# Side-chain swaps in a nanobody against a YCII-related protein

The starting design was a nanobody modeled against a YCII-related domain-containing protein from *Fundidesulfovibrio*. Structures were computed, and every binding outcome is a prediction drawn from the modeled interface.

Target: MQADQTYLMLFEPNRPDFLQTMTDEERSVMTAHGAHCRELAAQGRVVLLGVCTDGAYGVLVFRAQSPEESRAFFEADPAVRAGIVTPRLHPFQVAMP

Starting design: QVQLQESGGGLVQPGGSLRLSCAASGSISSYIALGWYRQPPGKQREWVATILSDGSIKYADSVKGRFAISRDNAKNTVYLQMNDLKPEDTAVYYCNAFGFDIDSWGQGTQVTVSS

Predicted structure:
Amino acid sequence: MQADQTYLMLFEPNRPDFLQTMTDEERSVMTAHGAHCRELAAQGRVVLLGVCTDGAYGVLVFRAQSPEESRAFFEADPAVRAGIVTPRLHPFQVAMP
Amino acid sequence: QVQLQESGGGLVQPGGSLRLSCAASGSISSYIALGWYRQPPGKQREWVATILSDGSIKYADSVKGRFAISRDNAKNTVYLQMNDLKPEDTAVYYCNAFGFDIDSWGQGTQVTVSS
């Protein structure tokens, strides 16, 4: 029986003050990133999506059927592909709602 | 999505001051970054100032010490106080609100600094 597993993805901007100093091109990429995450949410696969209010990280907790699928998702993310964030991906267990 | 409308632009002499306002159609407290950008004549739009939802503020070097960004969440308004204006500050000024997957821009207000 295959069961969905939960993963944590962190999106760390590649420079200090990124959210404060985004160029128009970077803003466009981040909008596409948001749309990518929204599509995953529409499939019912998002547990939590958020951003640190000081700009340190974006946070996505999501479900995937395998480690390979989880990696495919983050590799397809427009912000990751454009190289403006460094993703970190970890298996994850939600302890409380 | 929030809609943004700038006001307060105009013609001013060098050394003068202006205060720009950006009225939002809804709550601005949920956006992670609120900011001002400007487009000088014949140039690309450039960043001026940003305030994050935690209250931290950054300015472009060219305006640091002369401009001050602030916000009033109760009025859903962002402000840019511009002091000691110089001819190079001449531009259309745009307000921006950035959420996770939302990037809202105003229509712009013209600031002209001319002797």
């Amino acid at each position: 029986m295959q069961a969905d597993q939960t993963y944590l993805m962190l999106f760390e901007p590649n420079r200090p003050d990124f959210l404060q100093t985004m160029t128009d091109e970077e803003r466009s990429v981040m909008t596409a990133h948001g749309a990518h995450c929204r599509e995953l949410a529409a499939q019912g696969r998002v547990v939590l999506l958020g951003v640190c209010t000081d700009g340190a990280y974006g946070v996505l907790v999501f479900r995937a059927q395998s480690p390979e699928e989880s990696r495919a998702f983050f590799e397809a993310d427009p912000a990751v592909r454009a190289g403006i964030v460094t993703p970190r991906l970890h298996p994850f267990q939600v302890a409380m709602p | 999505q929030v809609q943004l409308q700038e006001s307060g632009g105009g013609l001013v002499q060098p050394g003068g001051s202006l205060r720009l306002s950006c009225a939002a159609s809804g709550s601005i407290s949920s956006y992670i970054a609120l900011g001002w950008y400007r487009q000088p004549p014949g140039k690309q739009r450039e960043w001026v100032a940003t305030i994050l939802s935690d209250g931290s503020i950054k300015y472009a070097d060219s305006v640091k010490g002369r401009f001050a960004i602030s916000r009033d969440n109760a009025k859903n308004t962002v402000y840019l106080q511009m002091n000691d204006l110089k001819p190079e500050d001449t531009a259309v000024y745009y307000c921006n609100a950035f959420g996770f997957d939302i990037d809202s821009w105003g229509q712009g207000t013209q600031v002209t600094v001319s002797s």

Numbering is sequential along each chain, not by antibody convention. The binder's CDR3 spanned the target's helical Met30 and Gly34 and strand residue Leu49, while CDR1 reached Leu19 and Val51. CDR2 and framework residues gathered around target Gln20, and binder Tyr37, Asn96, Asp103 and Trp105 surrounded target Arg27. Each variant was made from, and compared with, the running best.

## Phenylalanine 98 to proline, phenylalanine 100 to leucine

In the binder's CDR3, Phe98 rested against target Met22 and Met30, and Phe100 against Leu49. Swapping both was computed to be unfavorable. No reliable pose emerged; lost aromatic surface or proline's backbone constraint could be responsible.

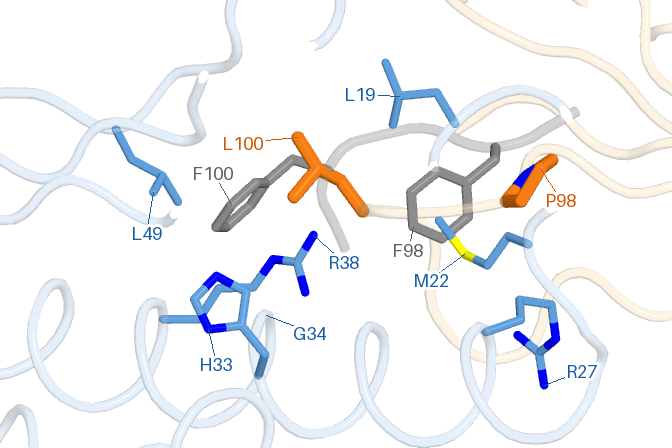
Pro98 and Leu100 near target Met22 and Leu49, with old side chains gray, new ones orange and target residues blue. Throughout, dashed lines are the polar contacts of just the one model drawn; a bond that most other predictions lack is treated as absent in the text.

## Phenylalanine 98 to threonine, phenylalanine 100 to tryptophan, aspartate 103 to glutamine

This variant replaced both rings and Asp103, the salt-bridge partner of target Arg27. Predicted binding was weaker. Its placement was uncertain, and changes in shape and charge could not be separated.

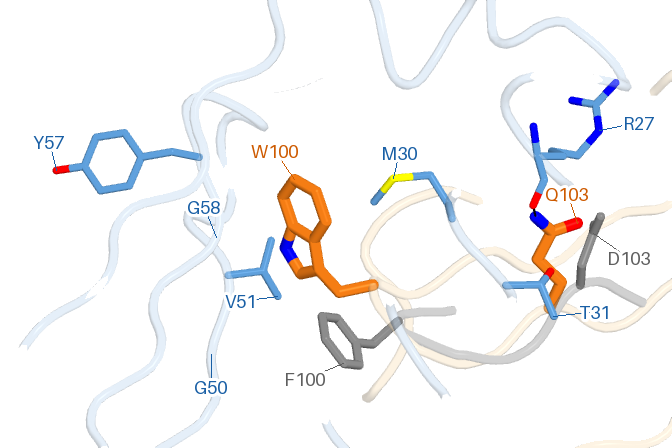
Trp100 and Gln103 with target Arg27, Gly50 and Val51.

## Phenylalanine 100 to arginine, aspartate 101 to glycine

Phe100 touched target Leu49, and Asp101 lay against target Gly34. The variant was expected to be a weaker binder and could not be placed reliably. Arginine may suit that nonpolar patch poorly, and glycine may loosen the loop.

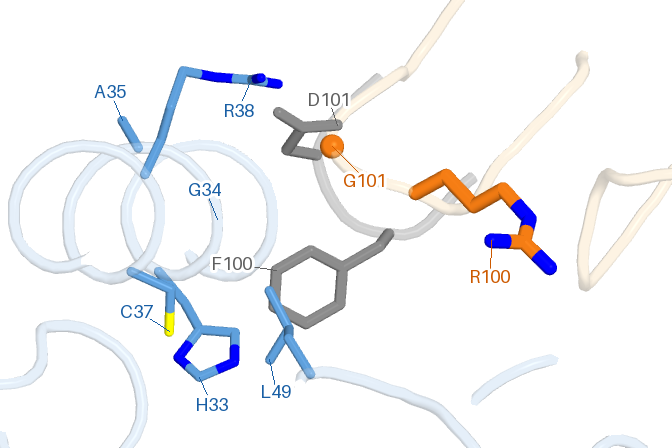
Arg100 and Gly101, laid onto the earlier pose, near target Gly34 and Leu49.

## Isoleucine 32 to asparagine

CDR1's Ile32 contacted target Leu19 and Val51. Predicted binding was essentially unchanged. Asn32 kept only Val51, suggesting that isoleucine's contact with Leu19 contributed little.

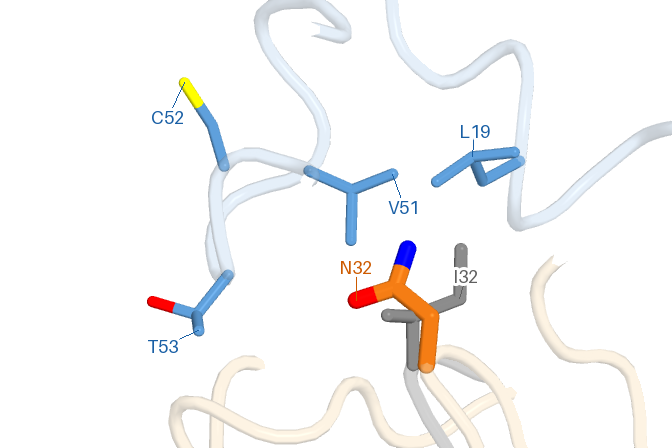
Asn32 beside target Leu19 and Val51.

## Leucine 52 to isoleucine, phenylalanine 98 to methionine

CDR2's Leu52 leaned on target Gln20, and Phe98 on target Met22 and Met30. The pair of swaps was computed to be unfavorable. No dependable pose explained why, though both were chemically conservative.

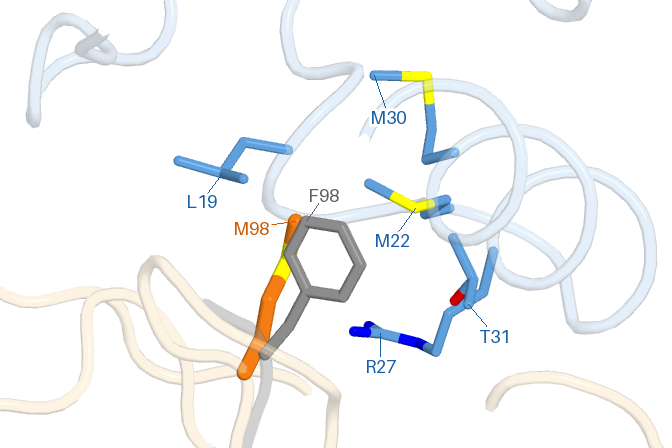
Met98 near target Met22 and Met30.

## Leucine 52 to methionine, phenylalanine 98 to arginine

The same residues, facing target Gln20 and the methionines, received long, flexible replacements. This variant was predicted to bind more tightly and became the running best. Met52 added contact with target Leu19, and Arg98 hydrogen-bonded to Leu19's backbone. These gains may have outweighed Arg98's proximity to the positive target Arg27 and binder Asp54's loosened contact with target Thr53.

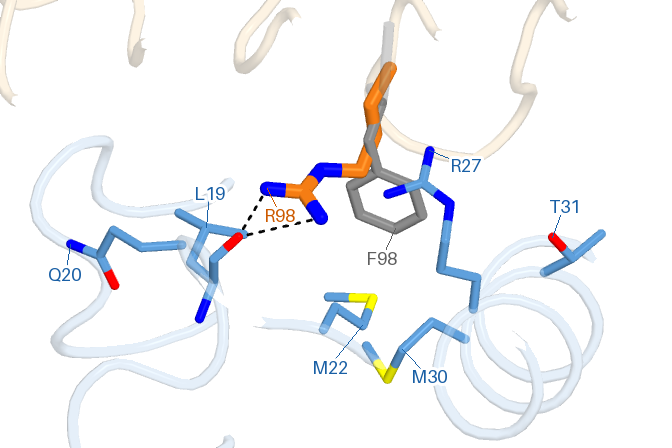
Arg98 with target Leu19, Met22 and Arg27.

## Serine 53 to alanine, aspartate 54 to tyrosine, aspartate 103 to glutamate

CDR2's Ser53 and Asp54 only grazed target Thr53, while Asp103 paired with target Arg27. Predicted binding was weaker after these swaps. The pose was too uncertain to identify a cause.

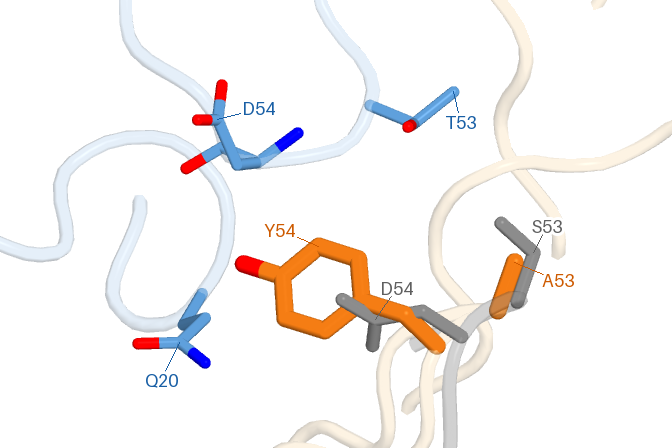
Binder Ala53 and Tyr54 near target Gln20 and Thr53.

## Isoleucine 32 to leucine, methionine 52 to leucine

Ile32 met target Leu19 and Val51, and Met52 met Leu19 and Gln20. The swaps were computed to be about neutral and were not kept. Both leucines preserved those contacts, and Leu32 added target Thr53. This hinted, without proof, that methionine mattered little to the earlier gain.

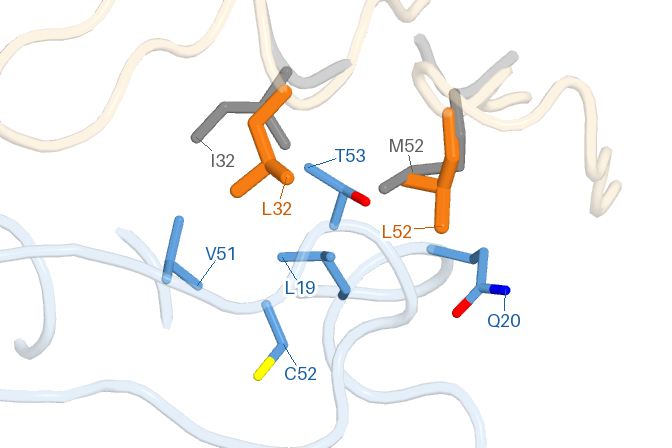
Leu32 and Leu52 with target Leu19, Gln20 and Val51.

## Arginine 98 to tyrosine

Arg98 bonded to target Leu19's backbone and sat near target Arg27. With tyrosine, the design was expected to be a stronger binder and became the running best. Tyr98 lay against target Met22 and Met30, and binder Asp103 gained contact with target Thr31. Covering the methionines without a like charge probably helped in this setting.

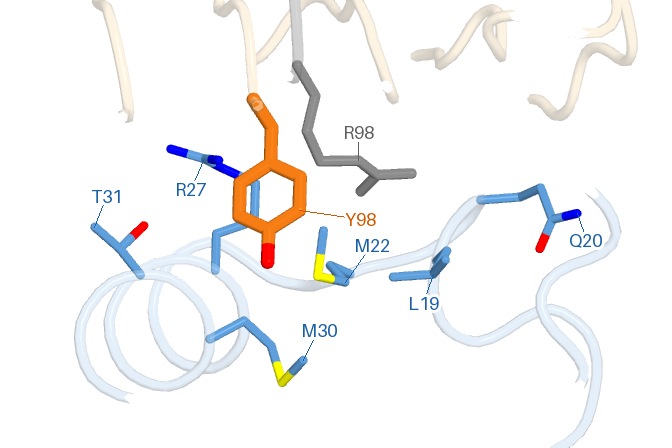
Tyr98 with target Met22, Arg27 and Met30.

## Tyrosine 98 to methionine, aspartate 101 to tyrosine

Tyr98 covered the target's methionines, while Asp101 touched Gly34 and now formed a salt bridge with target Arg38. The variant was predicted to bind more weakly. Met98 moved to target Leu19 and Arg27. Tyr101 spread across target His33, Gly34, Cys37 and Leu49 and hydrogen-bonded to Arg38 and Gly50, which apparently did not repay the lost salt bridge and ring contacts.

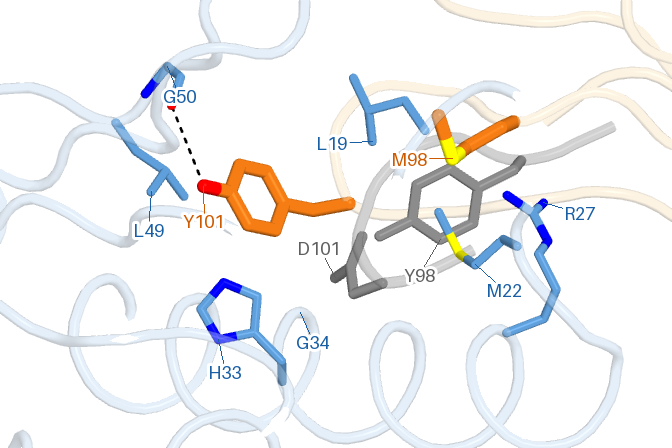
Met98 and Tyr101 with target Leu19, Arg27, Gly34 and Leu49.

## Alanine 33 to methionine

CDR1's Ala33 had no consistent contact with the target. The swap was computed to be favorable and was carried forward. Met33 reached target Leu19 and Gln20, plausibly filling space that alanine left empty. Binder Tyr37 moved its hydrogen bond from the target backbone at Met22 to Gln20, and binder Trp47 gained contact with Asp17 and Gln20.

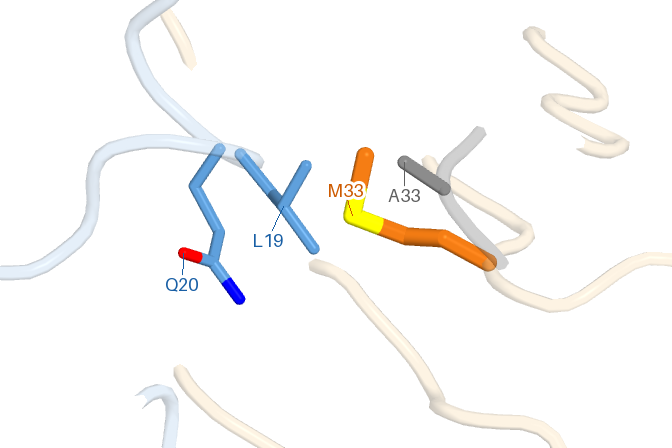
Met33 beside target Leu19 and Gln20.

## Isoleucine 32 to valine, aspartate 103 to glutamate

Ile32 touched target Val51, and Asp103 paired with target Arg27. Predicted binding was much weaker. Val32 scarcely reached Val51. Glu103 kept the salt bridge, but binder Asn96 lost its hydrogen bond to Arg27. Since asparagine had been tolerated at 32, the longer acid was the likelier cause, though it was not isolated.

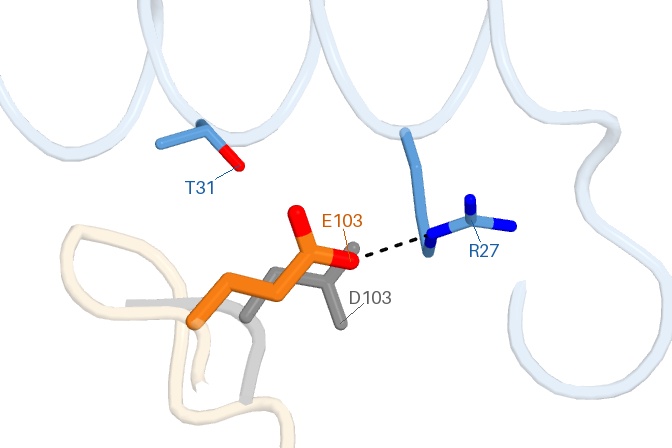
Glu103 with target Arg27 and Thr31.

## Serine 30 to arginine, isoleucine 32 to phenylalanine, tyrosine 98 to arginine

CDR1's Ser30 made no lasting contact, Ile32 touched target Val51, and Tyr98 touched target Met22. The variant was predicted to bind more tightly and became the running best. Arg30 remained unengaged, while Phe32 spanned target Leu19 and Val51. Arg98 now hydrogen-bonded to target Thr31 and the Arg27 backbone, despite the like charge. No swap could be credited alone, but arginine's value may depend on the partners it finds.

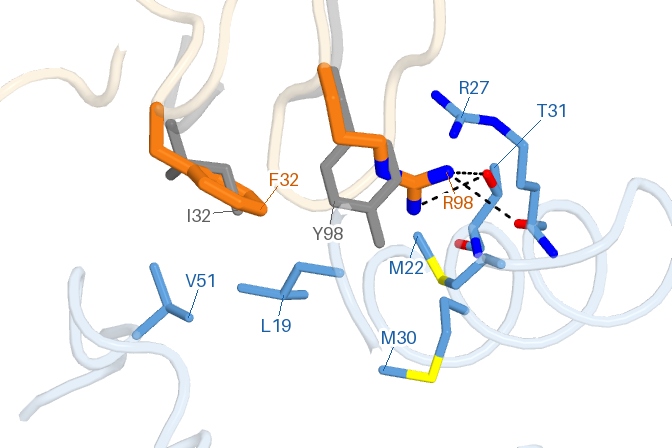
Phe32 and Arg98 with target Leu19, Arg27, Thr31 and Val51.

## Phenylalanine 100 to glycine

Phe100 lay along the target strand at Leu49, Gly50 and Val51. The glycine variant was expected to be a far weaker binder. It had no trustworthy pose, suggesting that the ring anchored CDR3.

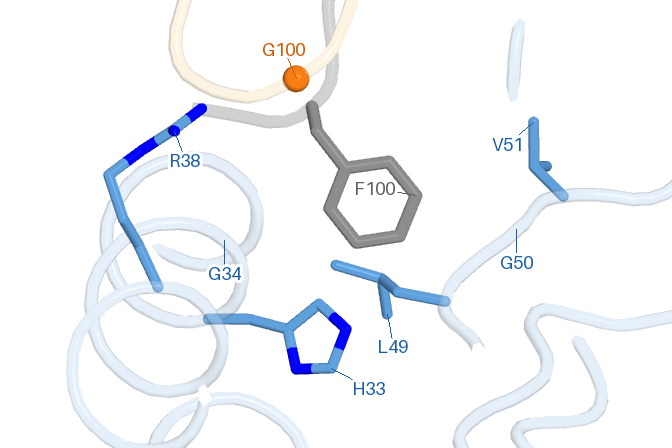
Gly100, laid onto the earlier pose, near target Leu49, Gly50 and Val51.

## Lysine 58 to asparagine, phenylalanine 100 to tryptophan

CDR2's Lys58 formed a salt bridge with target Asp17, and Phe100 covered the strand. These swaps were computed to be unfavorable. Trp100 retained the strand contacts, whereas Asn58 merely brushed target Gln20. The lost charge pair was a plausible cause, though the larger ring may have contributed.

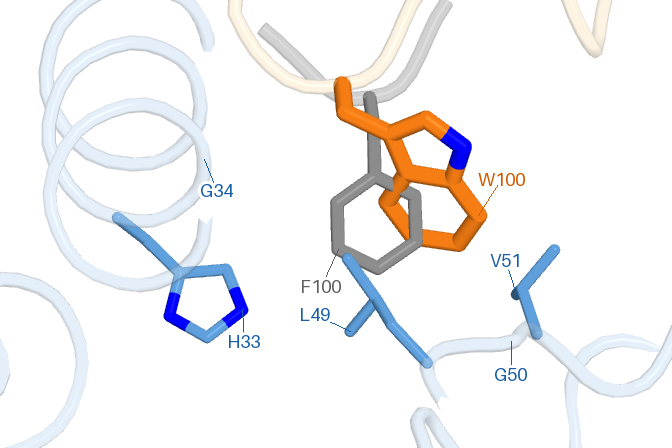
Trp100 with target Leu49, Gly50 and Val51.

## Aspartate 103 to glutamine

Asp103 supplied the negative charge opposite target Arg27. With glutamine, predicted binding was far weaker, and no reliable pose was found. Together with the glutamate variants, this suggested that both charge and short length mattered.

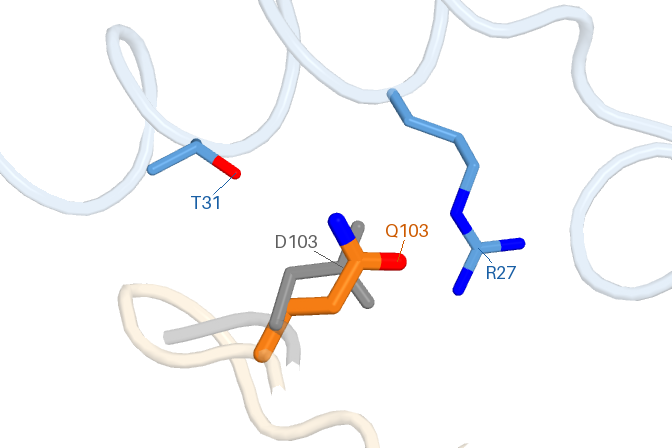
Gln103, laid onto the earlier pose, near target Arg27 and Thr31.

## Methionine 33 to serine

Met33 nestled against target Leu19 and Gln20. The variant was predicted to bind much more weakly. Ser33 made no persistent contact, the pose shifted, and binder Tyr37 lost its hold on Gln20. Like alanine, serine was probably too short to fill the space.

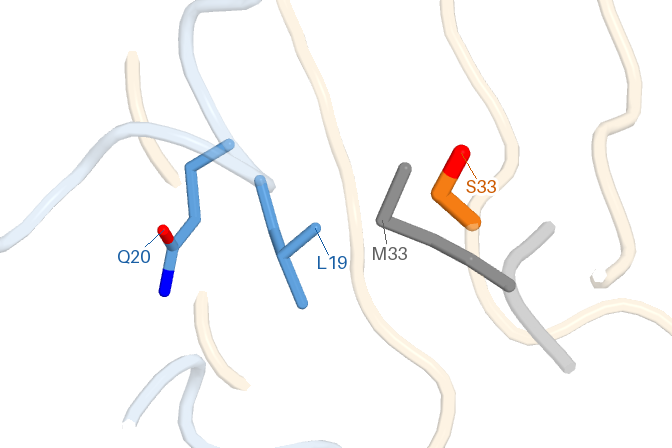
Ser33 near target Leu19 and Gln20.

## The best design and what the predictions favor

The best design carried Arg30, Phe32, Met33, Met52 and Arg98. Its modeled interface was confident, and it was expected to be a far stronger binder than the start.

Final design: QVQLQESGGGLVQPGGSLRLSCAASGSISRYFMLGWYRQPPGKQREWVATIMSDGSIKYADSVKGRFAISRDNAKNTVYLQMNDLKPEDTAVYYCNARGFDIDSWGQGTQVTVSS

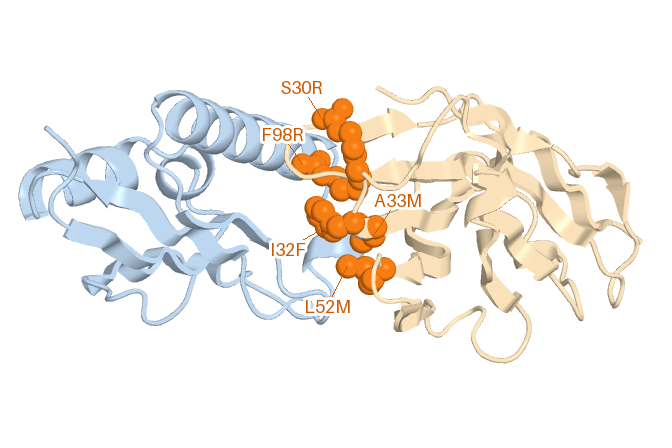
The final complex, with the target pale blue, the binder pale orange and changed side chains as orange spheres.

The predictions favored nonpolar cover for the target's strand and Leu19 patch: phenylalanine at binder position 100 over Leu49 to Val51, and a long side chain such as methionine at 33 against Leu19 and Gln20. Position 32 was more tolerant, and 98 accepted an aromatic ring or a hydrogen-bonding arginine, depending on context.

They also favored a short acid at 103, with Asn96 alongside, facing target Arg27. Less directly, they supported pairing binder Lys58 with target Asp17 and binder Asp101 with target Arg38. The swaps to avoid were those that shrank 33, removed the ring at 100, or neutralized or lengthened Asp103.